User: An isoleucine on a helix of the target, a thioredoxin family protein from Chitinophagaceae, lies against several side chains of a nanobody binder.

The target is: MSRTITRSHLQKEVITSGHLSLVHFRTDWSGACHIIAPVYEDLSNSYKGKVDFFSIDVEQETGIGTELGVPEIPTILFFRDGEVVDRVVGLISRTILVTRIEHALTATNKNTF

The starting nanobody is: EVQLVESGGGLVQAGGSLRLSCAASGFTISSYKTTWYRQAPGKEREWVAAIAASGFLYYADSVKGRFTISRDNSKNTVYLQMNSLKPEDTAVYYCNVRMRDSGNRRQDYWGQGTQVTVSS

The two are predicted to dock like this:
């Protein structure tokens, strides 16, 4: 299951995690966020141990969207090694989300040996 | 050979300033995330500040507003400017660089550390 986190916890996870991390920016009042939530939670179980899934409530963490360049909700940011490696804005299908996750998992650092 | 050498530590009075350096050799530091960690006696190592390859900056709450991380690509060095130092900042400070191989497996490189002691 995904974890709802704070701004401070997000920074810690972004910096210290060895895994790809997804962060779902959401609110309780958004219909689109409610539609994507079951897919997000199901995938969090499917990728347990490989990908970390988090949620952040943009109304409780005021300003976090602006800080991270999140223009609207729902948005899912993909983090690895302190970098946003993908950004999915708006409602998407499970198939598209899985495709994006698999692409992120196979991506390598842009710099060489 | 990948090497990281920290320097700039020392003894300073509370309220003072120090600048730590993490000089890299054997690779281009700007291509990777650099993270400063610190470890006080009897405590677990904790992250302090980080600069991503892209240049994004991150600060732990305990140091935000007092510490500034920066990178000078021409000198292949990452810095930690520490202002308004407190006795609670006393620790050995380490720089860490994370690289990944072609199989996306992470490899973390650490310097030897530099001692910072803040007296009251």
């Amino acid at each position: 299951m995904s974890r709802t986190i704070t701004r401070s916890h997000l920074q810690k996870e972004v910096i210290t995690s060895g895994h790809l991390s997804l962060v779902h920016f959401r609110t309780d009042w958004s219909g689109a966020c409610h539609i994507i939530a079951p897919v997000y939670e199901d995938l969090s179980n499917s990728y347990k141990g490989k990908v970390d899934f988090f949620s952040i409530d943009v109304e409780q963490e005021t300003g976090i969207g602006t800080e991270l360049g999140v223009p609207e909700i729902p948005t899912i940011l993909f983090f690895r090694d302190g970098e946003v490696v993908d950004r999915v804005v708006g409602l998407i299908s499970r198939t598209i989300l899985v495709t994006r996750i698999e692409h992120a998992l196979t991506a390598t650092n842009k710099n060489t040996f | 050979e990948v090497q990281l050498v920290e320097s700039g530590g020392g003894l300073v009075q509370a309220g003072g300033s120090l600048r730590l350096s993490c000089a890299a050799s054997g690779f281009t530091i700007s291509s990777y995330k650099t993270t400063w960690y610190r470890q006080a006696p009897g405590k677990e190592r904790e992250w302090v500040a980080a600069i991503a390859a892209s240049g994004f900056l991150y600060y732990a709450d305990s140091v935000k507003g007092r510490f500034t991380i920066s990178r000078d690509n021409s000198k292949n060095t990452v810095y930690l400017q520490m202002n308004s130092l407190k006795p609670e900042d006393t620790a050995v400070y380490y720089c860490n660089v994370r690289m990944r191989d072609s199989g996306n497996r992470r490899q973390d490189y650490w310097g030897q550390g530099t001692q910072v002691t803040v007296s009251s």

How should I read the trials?

Expert: Every structure and binding outcome here comes from computation rather than experiment. Numbering runs sequentially along each chain, without an antibody scheme. The isoleucine is target I15, and the site also includes target loop residues D81 and G82 and strand residue E83. All replacements are in the binder, and each trial is compared with the baseline, the best design so far.

User: Trial 1 makes K33H and S102K. In CDR1, K33 hydrogen-bonds to the target's I15 backbone and touches D81; S102 in CDR3 has no lasting contact. Does this bind more tightly?

Expert: No, predicted binding is far weaker, with no reliable pose. Histidine's rigid ring may fit poorly between I15 and D81, though S102K could contribute.

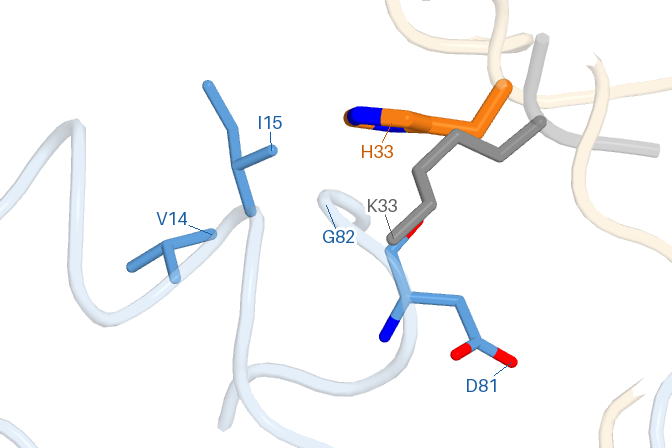
K33H near target I15 and D81, with the old side chain gray, the new one orange and target residues blue. Each close-up shows one of several predicted models, with close polar atoms joined by dashes; some don't hold up in repeat predictions, and the text doesn't count them.

User: Trial 2 makes Y58T and R100E. Y58 in CDR2 lies against target V14, I15 and G82, hydrogen-bonding to G82's backbone. R100 in CDR3 bonds to target G18's backbone and forms a salt bridge with D81. Characterise the outcome.

Expert: Predicted binding is severely impaired, and the pose is uncertain. Threonine lacks the ring's reach, and glutamate probably repels D81.

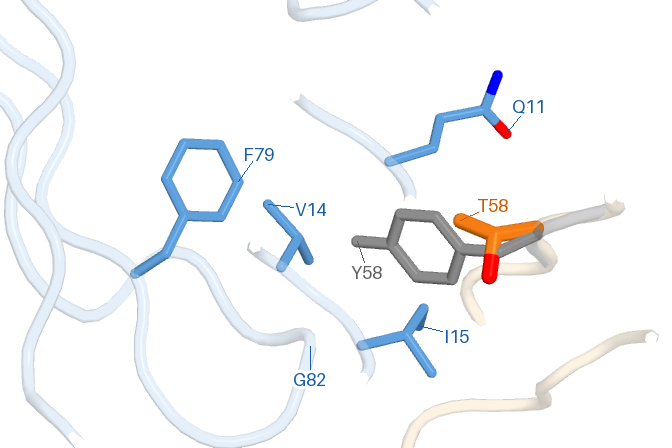
Y58T laid onto the earlier pose, near target V14, I15 and G82.

User: Trial 3 makes K33L, beside target I15 and D81, and Q107K, at a CDR3 position without steady contact. Is binding more or less avid?

Expert: More avid, by prediction, so both replacements enter the baseline. L33 rests against I15 and D81, while K107 stays unengaged. Binder R98 and R106 gain hydrogen bonds to the backbones of target I15 and T16, respectively. Leucine plausibly suits the nonpolar I15, though its effect is not isolated.

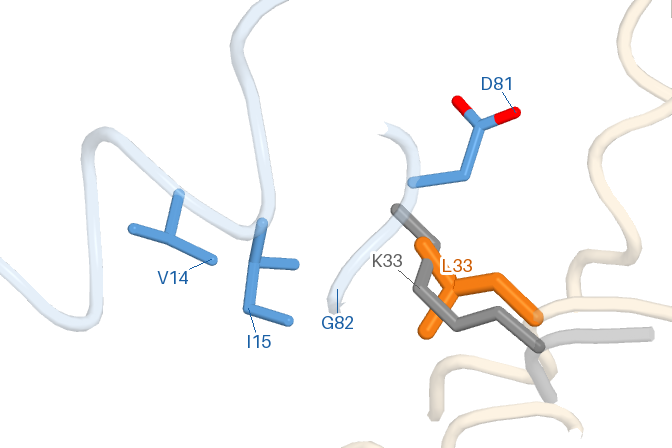
K33L near target I15 and D81.

User: Trial 4 pairs A50V with K107R. A50 in CDR2 touches target I15; K107 has no stable contact. Does the target get a stronger partner?

Expert: No, a much weaker one is predicted, without a dependable pose. Even valine may crowd I15.

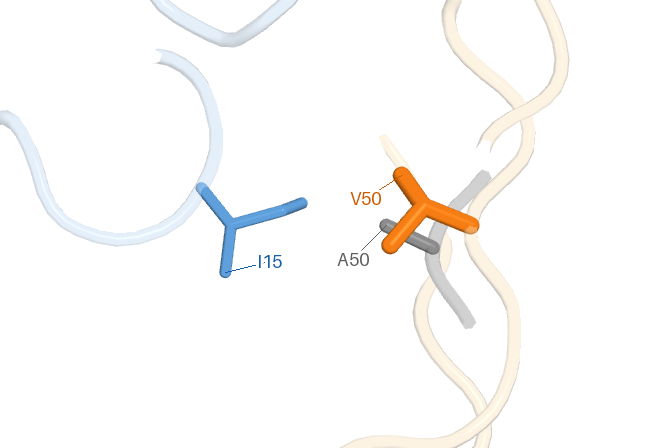
A50V beside target I15.

User: Trial 5 makes A50K, again at target I15, and S54K. In CDR2, S54 hydrogen-bonds to target E83 through both backbone and side chain. Can I order this without losing binding?

Expert: No, expected binding drops sharply, and no clear pose emerges. Lysine might complement E83, but at position 50 it probably forces bulk and charge against I15.

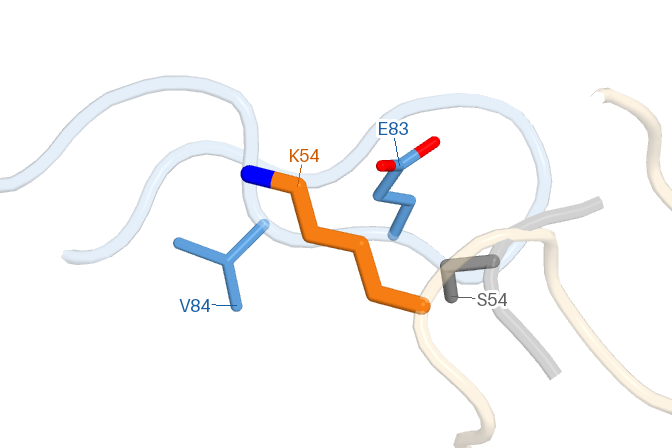
S54K near target E83 and V84.

User: Trial 6 combines A50L, at target I15, with Y109D, whose CDR3 tyrosine grazes target F113. Where does it stand?

Expert: Far behind the baseline in predicted binding, with the pose unresolved. Leucine is nonpolar, so size may be the trouble, though Y109D could also hurt.

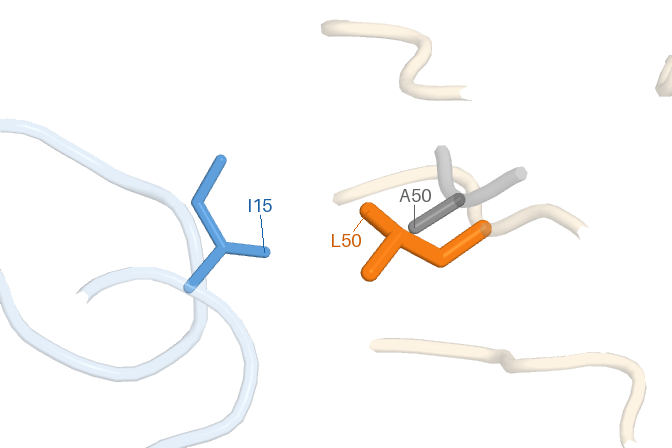
A50L beside target I15.

User: Trial 7 makes D101Q and R106G in CDR3. D101 brushes target T112 and F113; R106 bonds to target T16's backbone. Is binding tighter?

Expert: No, predicted binding is essentially unchanged, and the baseline stays. Q101 skims target N109, and G106 skims G18. The pose shifts, separating binder Y32 from target N111 and breaking binder R98's salt bridge with D81. These contacts seem dispensable here.

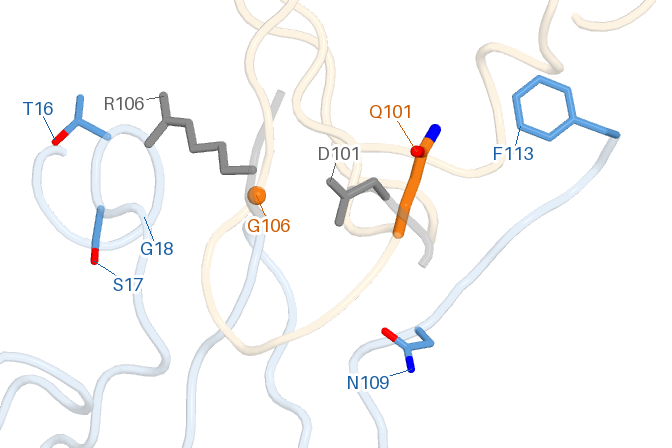
D101Q and R106G near target T16, G18, N109 and F113.

User: Trial 8 makes L33I and Y58Q. L33 touches target I15 and D81; Y58 covers target Q11, V14, I15 and G82. What is the outcome?

Expert: Modelled binding is badly impaired, with no credible pose. Glutamine probably cannot replace the flat aromatic surface, and isoleucine's earlier branch may also fit poorly.

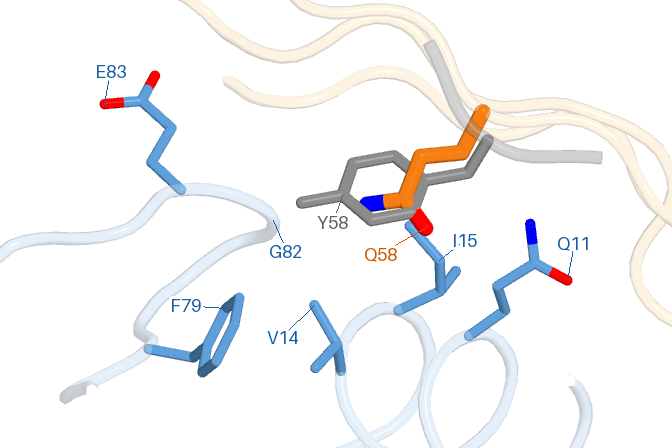
Y58Q near target Q11, V14, I15 and G82.

User: Trial 9 makes S54A, at target E83, and G103K, at a CDR3 position with no consistent contact. More avid or less?

Expert: About equally avid in the prediction, so neither is kept. A54 retains the backbone bond to E83, and K103 finds no steady partner. The serine hydroxyl appears optional.

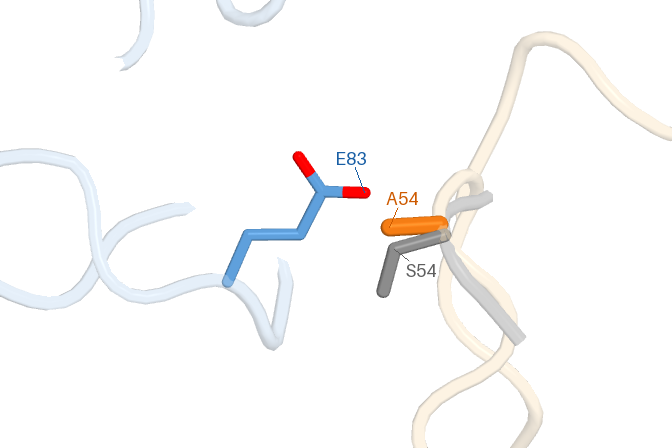
S54A beside target E83.

User: Trial 10 pairs Y58T with R100N. Y58 bonds to target G82; R100 engages target G18, D81 and the F113 backbone. Is this a stronger partner?

Expert: No, a far weaker one is expected, with no settled pose. Neutral asparagine does not rescue the Y58T design, suggesting that losing the ring, the salt bridge or both is costly even without repulsion.

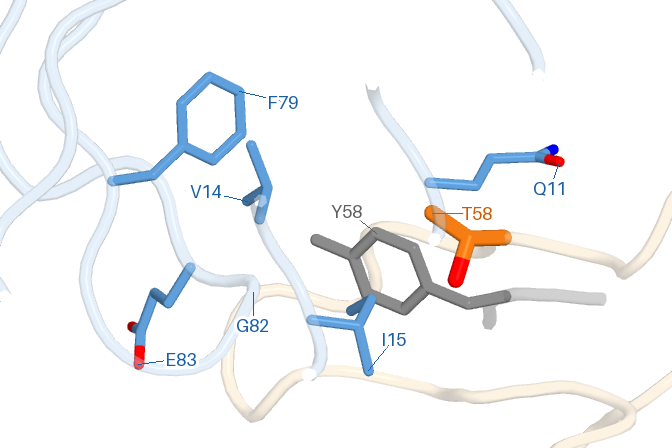
Y58T near target V14, I15 and G82.

User: Trial 11 makes Y32F and S54G. Y32 in CDR1 leans on target N111, and S54 bonds to target E83. Is it safe to order?

Expert: Yes, predicted binding holds about steady, and the baseline stays. F32 still meets N111 and G54 keeps the backbone bond, so neither hydroxyl seems necessary.

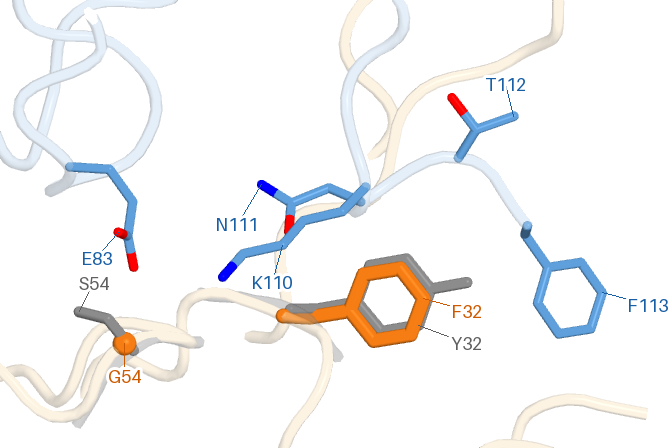
Y32F and S54G near target N111 and E83.

User: Trial 12 makes A53K and R98V. A53 in CDR2 bonds through its backbone to target E83. R98 in CDR3 bonds to the target's I15 and S17 backbones and pairs with D81. Where does this stand?

Expert: Ahead in predicted binding, so both join the baseline. K53 keeps the backbone bond, while V98 only grazes D81. Binder R106 trades its T16 backbone bond for one to I15 and settles against T16 and S17. Valine may make room for R106, and lysine may suit the acidic E83, but their effects are not separated.

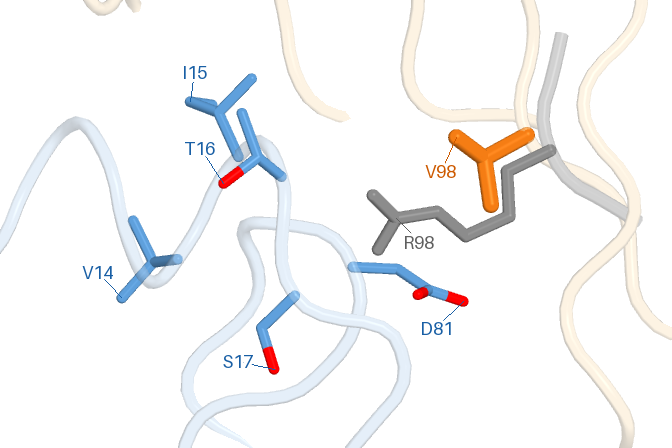
R98V near target I15, S17 and D81.

User: Trial 13 makes A52L and N104L. A52 in CDR2 lightly touches target G82 and E83, as N104 in CDR3 does target L105 and T108. Does it bind more tightly?

Expert: No, computed binding is much weaker. L52 presses on G82 and E83, and L104 on T108 and N109, but binder T35, W47 and Y58 lose contact with target I15, Q11 and V14, respectively. The added bulk may lever the binder off the helix.

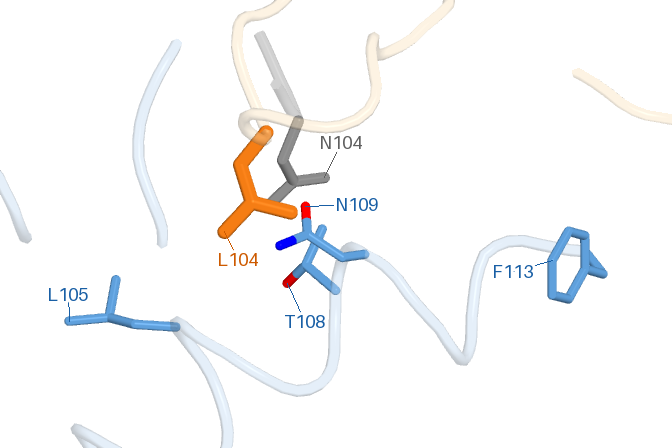
N104L near target L105, T108 and N109.

User: Trial 14 makes A50Y, against target I15, and S102T, which has no regular contact. How does binding fare?

Expert: It is predicted to suffer greatly, with no trustworthy pose. A ring probably overfills the space beside I15.

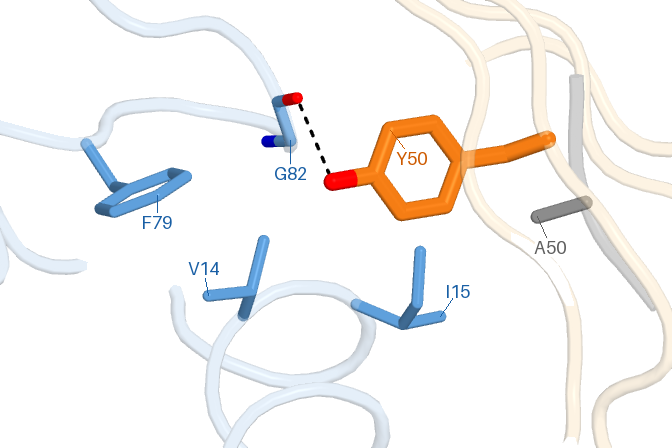
A50Y near target V14, I15 and G82.

User: Trial 15 makes Y58F and V98R. Y58 bonds to target G82's backbone, and V98 brushes target D81. Does avidity rise or fall?

Expert: Predicted avidity falls. F58 keeps the packing but loses the hydrogen bond. R98 regains its former bonds, while binder L33 and R106 lose their contacts with target I15. The missing hydroxyl, the returning arginine's bulk or both may be responsible.

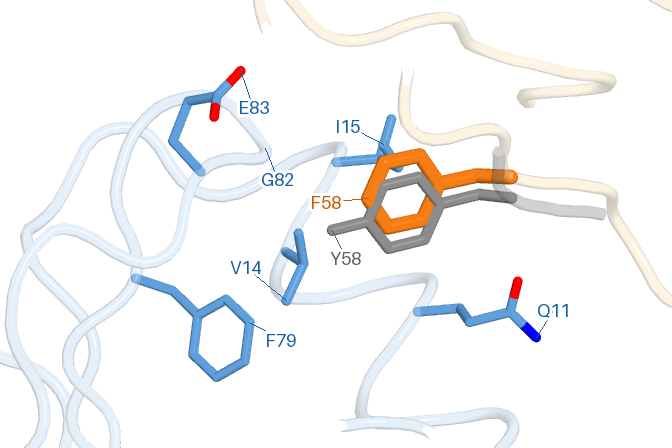
Y58F near target V14, I15 and G82.

User: Trial 16 makes L33F and N104V. L33 meets target I15 and D81; N104 skims target L105 and T108. Is the partner stronger?

Expert: No, it is modelled as far weaker. F33 spreads onto target G82 and E83, and V104 grazes N109. Binder R106 gains a salt bridge with D81, but binder T35 and A50 leave I15, and S54 loses its side-chain bond to E83. The ring may wedge the surfaces apart.

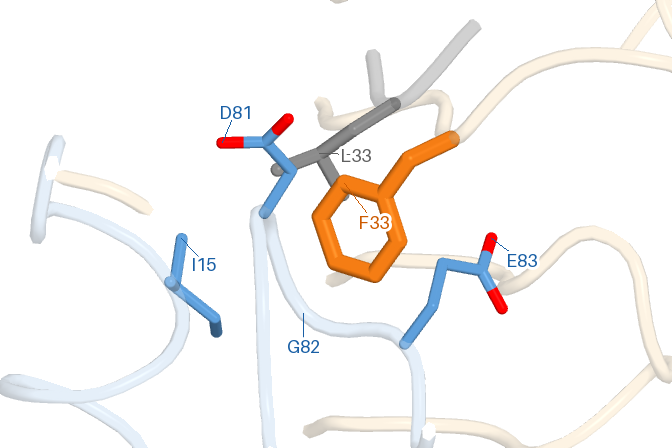
L33F near target I15, D81, G82 and E83.

User: Trial 17 makes Y58N and V98Y. Y58 spans target Q11, V14, I15 and G82, while V98 sits just beside target D81. Can I order it without losing binding?

Expert: No, a steep drop is predicted, with no convincing pose. Asparagine is probably too small to cover that patch, and tyrosine at 98 may add crowding.

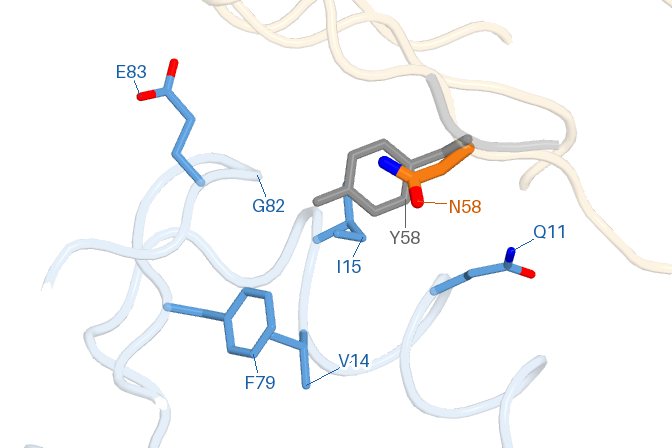
Y58N near target V14, I15 and G82.

User: Trial 18 makes L33I and A50I. Both old residues touch target I15, and L33 also reaches D81. Where does it place?

Expert: Far behind in predicted binding. The binder adopts a different pose, with I33 on target I15 and T16, and I50 on Q11 and I15. The branched side chains apparently fit poorly in the original arrangement.

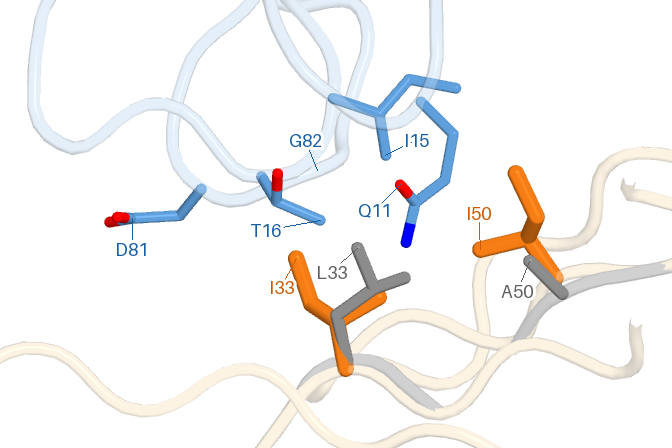
L33I and A50I near target Q11, I15 and T16, with the old binder laid onto the new pose.

User: Trial 19 makes A50K, at target I15, and S54D, at target E83. Is binding tighter?

Expert: No, it is predicted to be far weaker, without a reliable pose. Aspartate may repel E83, but A50K fares badly with either charge at 54, making it the likelier cause.

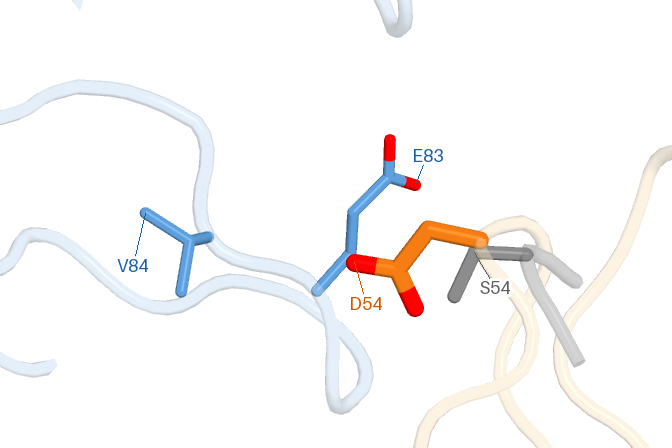
S54D near target E83 and V84.

User: Which design is best overall, and what does this target want?

Expert: The trial 12 design, carrying K33L, A53K, R98V and Q107K, is predicted to bind far better than the start, with a moderately confident interface.

Its sequence is: EVQLVESGGGLVQAGGSLRLSCAASGFTISSYLTTWYRQAPGKEREWVAAIAKSGFLYYADSVKGRFTISRDNSKNTVYLQMNSLKPEDTAVYYCNVVMRDSGNRRKDYWGQGTQVTVSS

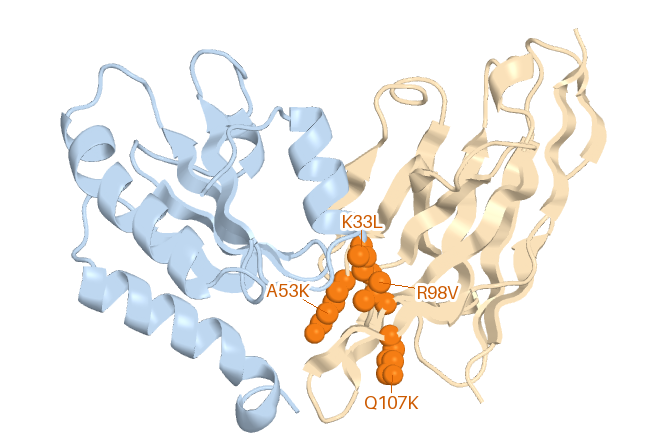
The final complex, with the target pale blue, the binder pale orange and side chains that differ from the start as orange spheres.

The predictions favor a close fit around target I15, supplied by binder L33, T35, A50, Y58 and framework W47. They favor leucine at 33, tiny alanine at 50, and tyrosine at 58, whose ring covers the helix while its hydroxyl reaches target G82.

Nearby, they favor backbone bonds from binder 53 and 54 to target E83, with serine, alanine or glycine acceptable at 54. In CDR3, they favor arginine at 100 for target D81 and G18, and a compact valine at 98, which may let binder R106 reach the target's backbone.

Because replacements come in pairs, these preferences remain inferences. The predictions disfavor enlarging binder 50 or 52, placing a ring or isoleucine at 33, stripping the ring or hydroxyl from 58, and removing the positive charge at 100.